# Shaping a minibinder against a Bronvirus DUF1499 protein

The target is a DUF1499 domain-containing protein from Bronvirus, and the sequence used may be a single domain of it. The site spans a group of strands, a helical stretch beside them and nearby loops.

Target sequence: MGRGRGKDPSSPGGRSRDSRPGTRSAWEAKVAAKPKNAQEYAVQMAESLGWEVEKPNVWTNQGMHAAGIETLTMRKGDAYVYATFTWPNGRIRTVDVRVNGFHEDMFGSERKDKRKAMKEILEKYGK

Starting binder, 82 residues: MERSRRILKKFGLKNVEELEDEDALAIANHIAQEGKNKVISPRAKELFEEAQEYLSKGEVGEKFIEALEEFLEELYEEIKSQ

Predicted structure:
């Protein structure tokens, strides 16, 4: 719809007073960033703490979905986190941490409060 | 899956007994993916390709597990010899 929309005032321009790019971008990003599941929470937390997040190659994850699992990796400095989640529900299952190539820490399905555990790992090893 | 967990311990994973079988398999496969280009042995390369073929079909049963485990043992020996 072009700039000539003035002839369509039933779509009031006044209601879109924040339509300019960037005007409320930071607020919208903050509100729209509410995670829909624990996997999304973990990704958002990792990125907010400066971790680079990526999935393994697409076909590897495709095969893991048959076992009900999705995986991803997170990297920051010398730290590397490999995480598994239920697929498609996105619940945290396991985390395996390497520092300078050495396995340093992990938690598995027995851990309670896995969102807190994930945050603690990302904070501890993301320094 | 006992063999898989012993292999993971050799690669340095801690607390592998706390993993469910599916999670141990995912981690084992990840290690295999990281090491696929470090093996010279034609047998190891064939084992990796066999395991990945099963995985690409979603066949994560006994045959996938055995191929993966044998590949990882070959990988470990090649890395250790360096």
């Amino acid at each position: 719809m072009g700039r000539g929309r003035g002839k369509d005032p039933s779509s009031p321009g006044g209601r879109s007073r924040d339509s300019r790019p960037g005007t409320r971008s930071a607020w919208e990003a903050k509100v729209a960033a509410k995670p829909k599941n624990a996997q999304e929470y973990a990704v958002q937390m990792a990125e907010s703490l400066g971790w680079e997040v990526e999935k393994p190659n697409v076909w590897t994850n495709q095969g893991m979905h048959a076992a009900g699992i999705e995986t991803l990796t997170m990297r920051k400095g010398d730290a590397y986190v490999y995480a598994t989640f239920t697929w498609p529900n996105g619940r945290i299952r396991t985390v395996d941490v390497r520092v300078n190539g050495f396995h340093e820490d992990m938690f598995g399905s027995e851990r309670k409060d896995k969102r807190k555990a994930m945050k603690e790992i990302l904070e501890k090893y993301g320094k | 899956m006992e063999r898989s967990r012993r292999i993971l311990k050799k690669f340095g994973l801690k607390n592998v007994e706390e993993l469910e079988d599916e999670d141990a398999l995912a981690i084992a496969n990840h290690i295999a993916q990281e090491g696929k280009n470090k093996v010279i042995s034609p047998r190891a390369k064939e084992l990796f390709e066999e395991a990945q073929e099963y995985l690409s079909k979603g066949e994560v049963g006994e045959k996938f597990i055995e191929a993966l485990e044998e590949f990882l043992e070959e990988l470990y020996e090649e890395i250790k010899s360096q």

All structures and binding effects here are computed, and none has been tested experimentally. Each variant is built on the best design so far, the incumbent, and compared with it. The starting binder, the first incumbent, has no dependable modelled position on the target.

## Helix 2 and its flanking segments

The first variant carries E22R and Q33N, both in binder helix 2, and is predicted to bind worse. One mutation reverses a charge and the other shortens an amide. Neither design docks reliably, so there are no contacts to explain the difference.

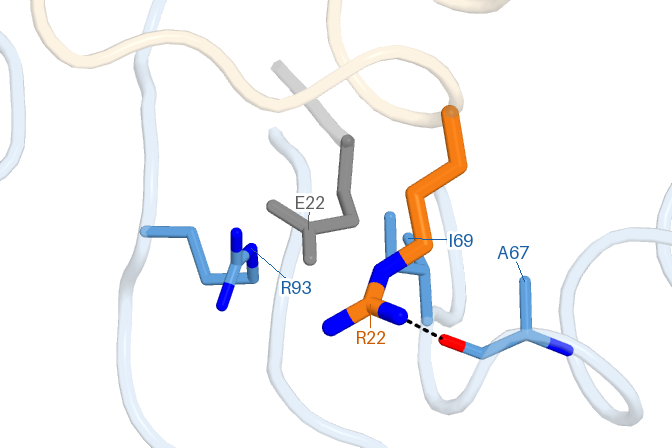
E22R near target Ala67, Ile69 and Arg93, with the old side chain gray, the new one orange and target residues blue. Here and below, any dashes link polar atoms that lie close in one sampled model; a bond that most other predictions lack is treated as absent in the text.

With E22W in helix 2 and Q52F in helix 3, predicted affinity falls. Aromatic rings offer more surface to bury than the polar groups they replace, but the binder still finds no settled placement.

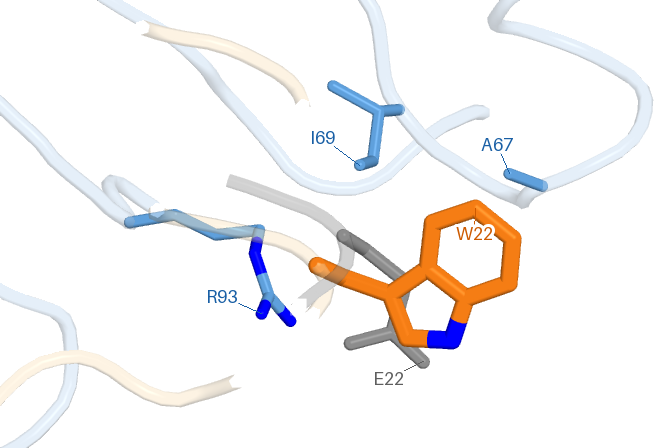
E22W with target Ala67, Ile69 and Arg93.

G12T, L13H and K14Y rewrite the loop after helix 1, and the variant underperforms in silico. The loop gives up a flexible glycine, an aliphatic side chain and a positive charge. Its docking remains uncertain, leaving the cause open.

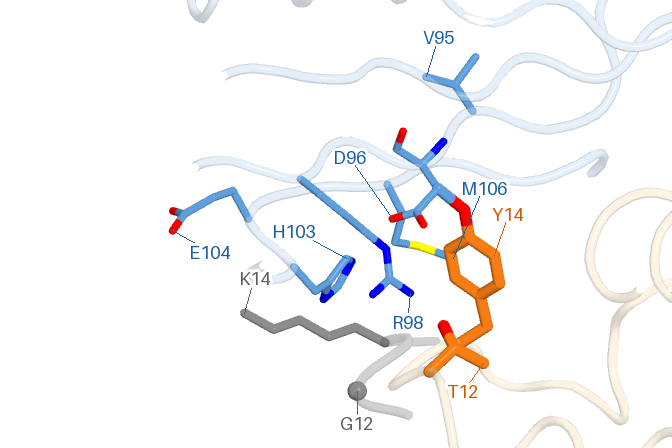
K14Y and G12T with target Asp96, Arg98, His103, Glu104 and Met106.

Combining F11L, E34R and L55I, one mutation in each of helices 1 to 3, is predicted to weaken binding. Two hydrophobic side chains change shape and one charge flips, again without a trustworthy complex to interpret. The starting binder remains the incumbent.

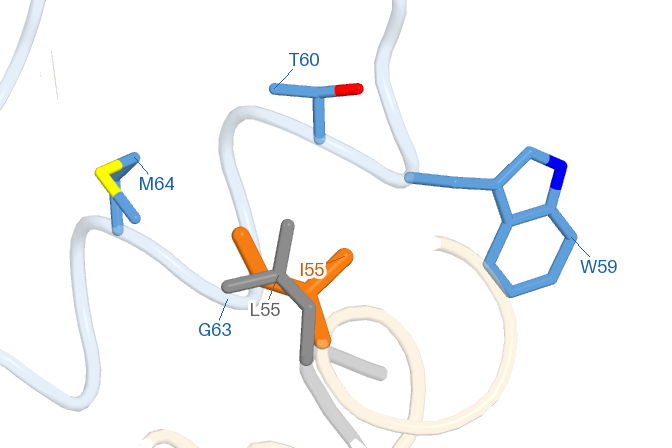
L55I with target Trp59, Thr60, Gly63 and Met64.

## The face around target Ile69 and Arg93

With E22Q and I27L in helix 2 and V60L in the loop after helix 3, the modelled interface improves greatly. A well-defined complex appears. Binder Gln22 rests against target Ile69 and Arg93, binder Leu27 lies on target Tyr82 and Asp96, and binder Leu60 meets target Ala67.

Removing the charge at position 22 may make it easier to bury beside an isoleucine, while the leucines may reach the surface better than their beta-branched predecessors. The credit cannot be divided, and all three mutations pass into the new incumbent.

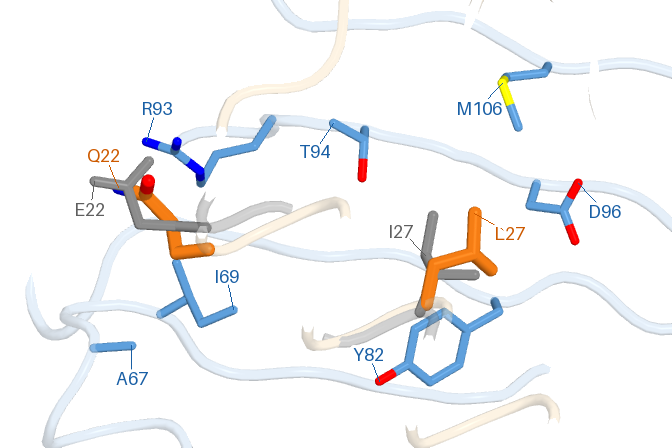
E22Q and I27L with target Ile69, Tyr82, Arg93 and Asp96.

L13W in the loop and Q22F in helix 2 make predicted affinity fall sharply. In the incumbent, binder Leu13 leans on target Met106, and binder Gln22 on target Ile69 and Arg93. With rings at both positions the defined complex disappears, perhaps because one or both are too bulky.

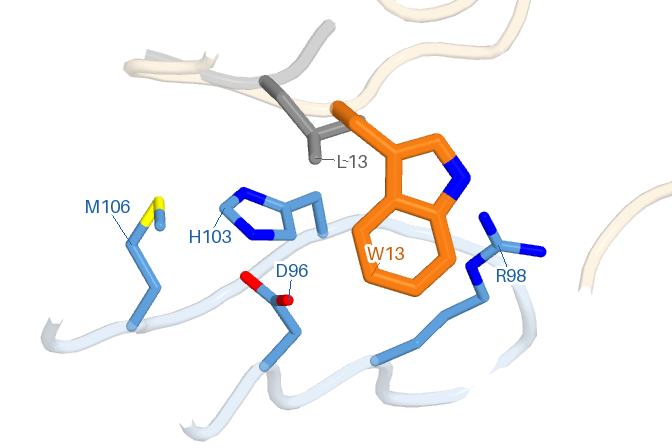
L13W with target Asp96, Arg98, His103 and Met106.

The variant with F11K, E18D and D23E is predicted to bind much worse and has no reliable placement. Binder Phe11 has no consistent target contact in the incumbent, and loop residue Glu18 only grazes target Ser109. Binder Asp23 in helix 2 does far more, hydrogen-bonding to target Thr84, forming a salt bridge with Arg93 and packing against Arg93 and Thr94. Glutamate keeps the charge but may overshoot those partners. Placing lysine at position 11 could also unsettle the binder's own fold.

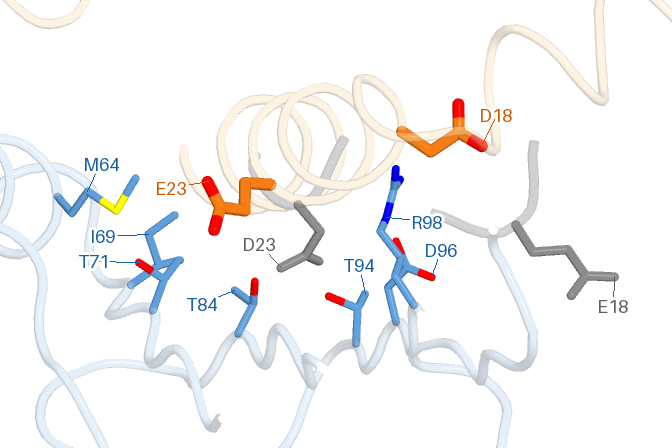
D23E and E18D with target Ile69, Thr71, Thr84 and Thr94.

## The binder's loops and the ends of helix 2

Two loop mutations, L19V and L60N, are predicted to strengthen binding. Binder Val19 keeps the leucine's contact with target Thr94 and adds Met106. Nearby, binder Leu13 gains target Asp96, binder Lys14 gains target Glu104, and binder Glu18 forms a backbone-to-backbone hydrogen bond with target Ser109. The smaller valine may let this loop sit closer.

At the other side of the site, binder Asn60 only brushes target Ala66 and Ala67, and binder Leu55 loses target Thr60. The contacts thus suggest that L19V supplies the benefit, though it is not tested alone. Both mutations enter the incumbent.

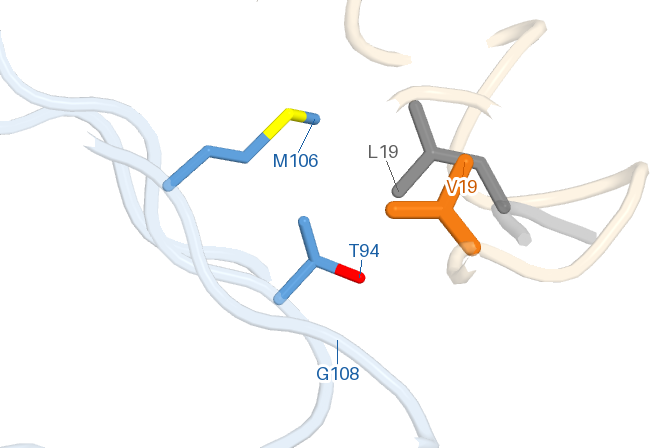
L19V with target Thr94, Met106 and Gly108.

When Q22D and D23H in helix 2 join L55H in helix 3, the modelled interface deteriorates severely, and docking becomes uncertain. The acid moves to the position facing target Ile69, while position 23 loses the carboxylate that pairs with target Arg93. Histidine also replaces the binder leucine lying on target Gly63 and Met64, a patch with little to offer a polar ring. Any of these could contribute.

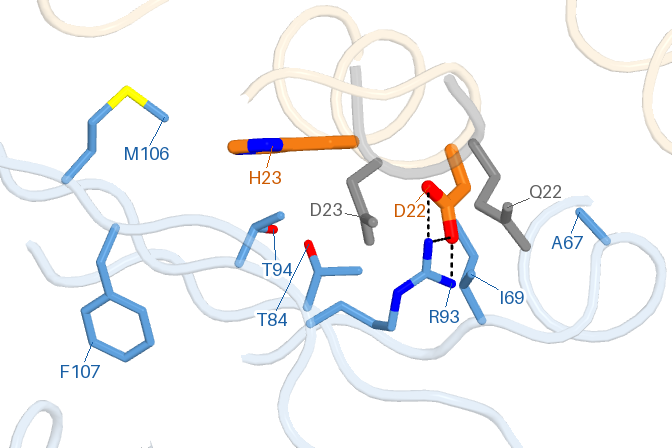
D23H and Q22D with target Ile69, Thr84, Arg93 and Thr94.

G12D and N15D in the loop, together with Q22V, underperform by a wide margin in silico, leaving no credible complex. In the incumbent, binder Gly12 lightly touches target His103, and binder Asn15 skims target Met106 and Glu110. The new acids may be repelled by this region, which includes target Glu104 and Glu110. Valine may also be too short to replace glutamine against target Ile69 and Arg93.

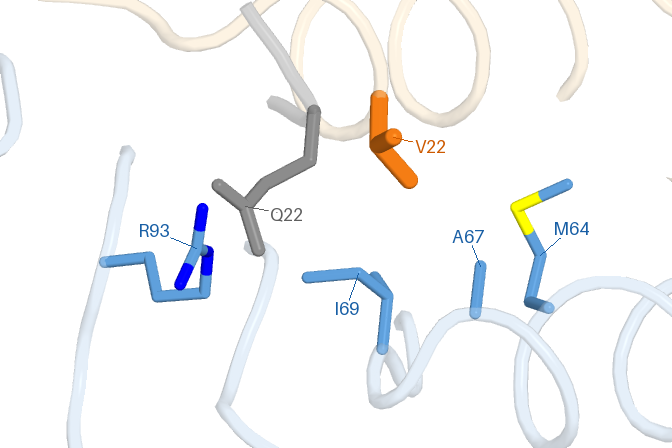
Q22V with target Met64, Ala67, Ile69 and Arg93.

With the loop mutations E18N and N60L, predicted affinity rises steeply. Binder Glu18 places a negative charge close to target Glu110. Asparagine removes that pairing while keeping the backbone hydrogen bonds to target Ser109 and the packing on Glu110. Binder Asn15 now packs against target Met106 and hydrogen-bonds to its backbone.

Meanwhile, the restored binder Leu60 covers target Ala67 again, and binder Leu55 regains target Thr60. Relieved repulsion and recovered hydrophobic contact are both plausible causes. This variant becomes the incumbent.

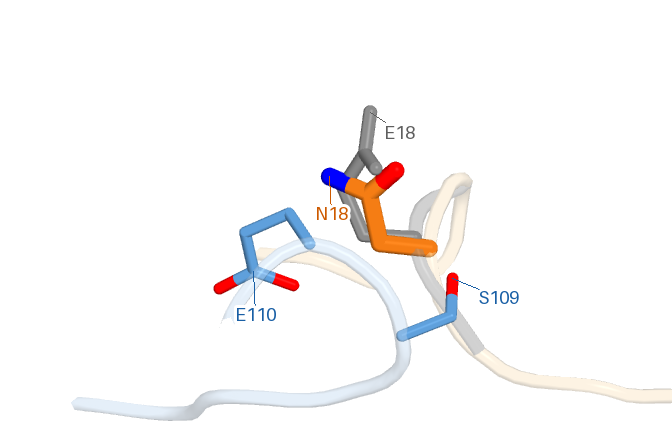
E18N with target Ser109 and Glu110.

## The target's strands and adjoining helix

G12S, L13W and L55F enlarge three side chains and are predicted to weaken binding drastically. The incumbent's Leu13 fits against target Asp96, His103 and Met106, with its Gly12 just reaching His103, while its Leu55 lies on target Thr60 and Gly63. The variant no longer docks convincingly. Crowding is a reasonable guess, and it would fit the earlier variant containing L13W.

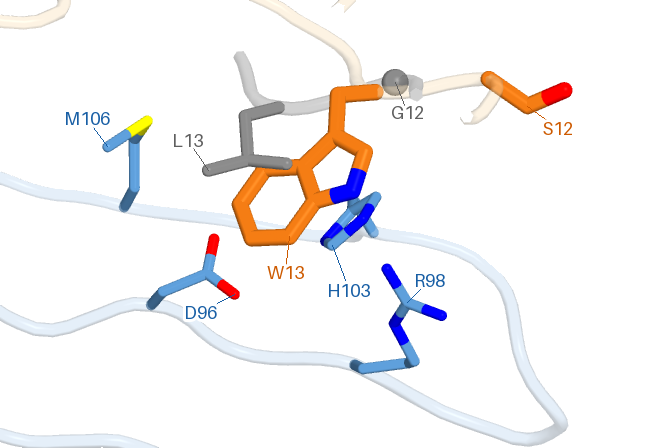
L13W and G12S with target Asp96, Arg98, His103 and Met106.

The helix 2 pair D23W and Q33M is predicted to bind far worse. Binder Trp23 spreads across target Ile69, Thr84, Phe85, Thr86 and Arg93, but loses the aspartate's hydrogen bond and salt bridge. Binder Met33 makes only glancing contact with target Thr60, where glutamine forms a hydrogen bond. Binder Leu13 also leaves target Asp96 and Met106, and binder Lys14 leaves target Glu104. Broader packing at one position apparently cannot repay the lost polar bonds and loop contacts.

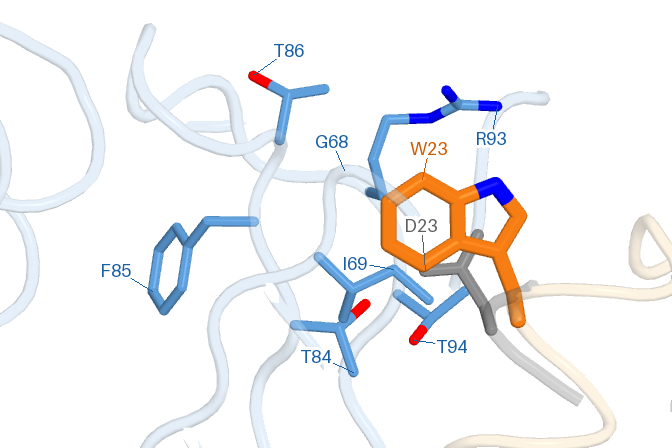
D23W with target Ile69, Thr84, Phe85, Thr86 and Arg93.

D23L and N29M, also in helix 2, bring a large drop in predicted affinity, and the binder's placement becomes unreliable. Leucine branches much as aspartate does but cannot bond with target Thr84 or Arg93. Binder Asn29 has only slight contact with target Thr60 and Met64, so D23L is the likelier cause.

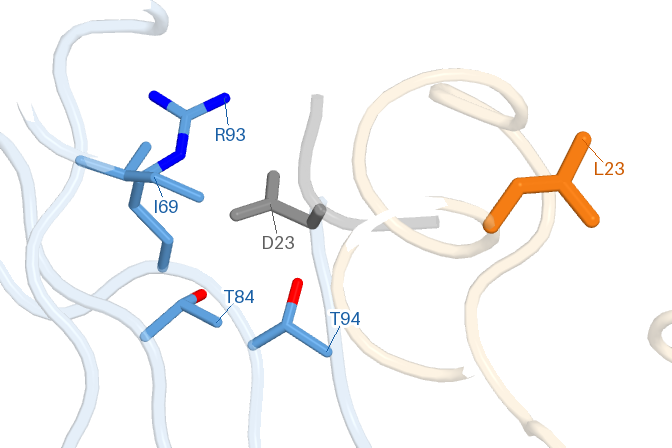
D23L, with the variant laid onto the earlier design's pose, beside target Ile69, Thr84, Arg93 and Thr94.

With L13R, H30N and L55V, the modelled interface deteriorates markedly. Binder Arg13 keeps target His103 and Met106 and forms a salt bridge with Asp96, but it also approaches the positive Arg98. In helix 2, binder Asn30 retains target Tyr82 while losing the histidine's hydrogen bond and packing with Tyr80. Binder Val55 touches target Ala67 instead of Thr60 and Gly63.

Although binder Glu34 gains packing on target Arg98, the loop loosens. Binder Lys14 loses target Glu104, binder Asn15 its hydrogen bond to target Met106, and binder Val19 its packing on that methionine. The new salt bridge evidently does not offset these changes.

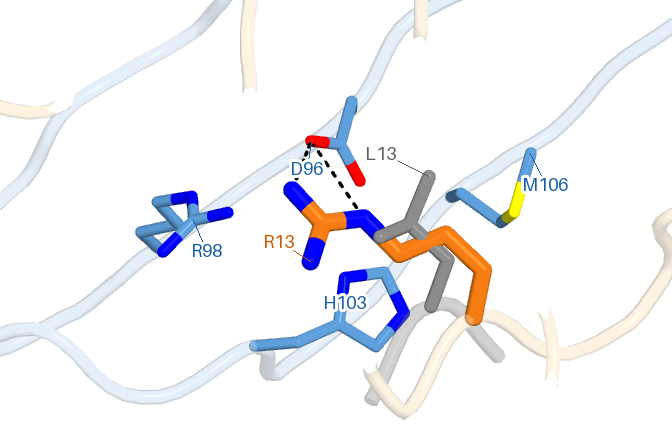
L13R with target Asp96, Arg98, His103 and Met106.

The variant carrying L13F, E20S and E34Q heavily underperforms in silico and has no dependable position on the target. It removes two salt bridges, from binder loop residue Glu20 to target Arg93 and from Glu34 in helix 2 to target Arg98. It also puts a ring in binder Leu13's place among target Asp96, His103 and Met106. Lost charge pairing and poor fit cannot be separated here.

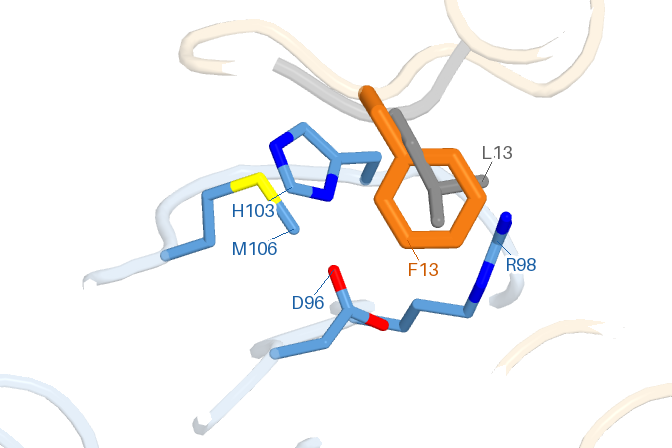
L13F with target Asp96, Arg98, His103 and Met106.

## What the target wants from a binder

The best design is the incumbent formed by E18N and N60L. It differs from the start by E18N, L19V, E22Q, I27L and V60L, has a confidently modelled interface and is predicted to bind far better.

Its sequence: MERSRRILKKFGLKNVENVEDQDALALANHIAQEGKNKVISPRAKELFEEAQEYLSKGELGEKFIEALEEFLEELYEEIKSQ

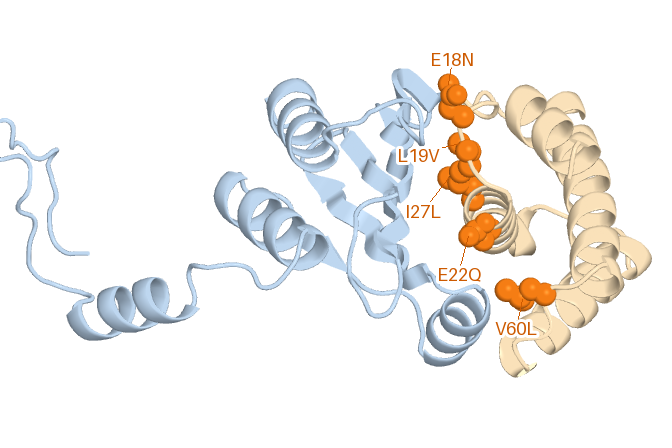
The whole final complex, with the target pale blue, the binder pale orange and side chains that differ from the start as orange spheres.

Because mutations come in groups, the preferences at single positions are inferences. On binder helix 2, the predictions favor a short acid, Asp23, bonded to target Thr84 and Arg93, and a neutral amide, Gln22, against Arg93. Binder Glu20 and Glu34 pair with target Arg93 and Arg98. Binder Ala26, Leu27 and His30 cover target Tyr82, with His30 also hydrogen-bonding to target Tyr80, and binder Gln33 bonds to target Thr60.

In the loop before helix 2, they favor moderate aliphatic side chains, Leu13 and Val19, around target Met106, with binder Lys14 against target Glu104. Neutral binder Asn15 and Asn18 suit the stretch from target Met106 to Glu110. Against the target's helical patch at Thr60, Gly63 and Ala67, they favor leucines at binder positions 55 and 60.

The predictions argue against acids near target Glu110, rings or arginine at binder position 13, and replacing binder Gln22, Asp23 or Leu55. They also disfavor trading established hydrogen bonds and salt bridges for hydrophobic bulk.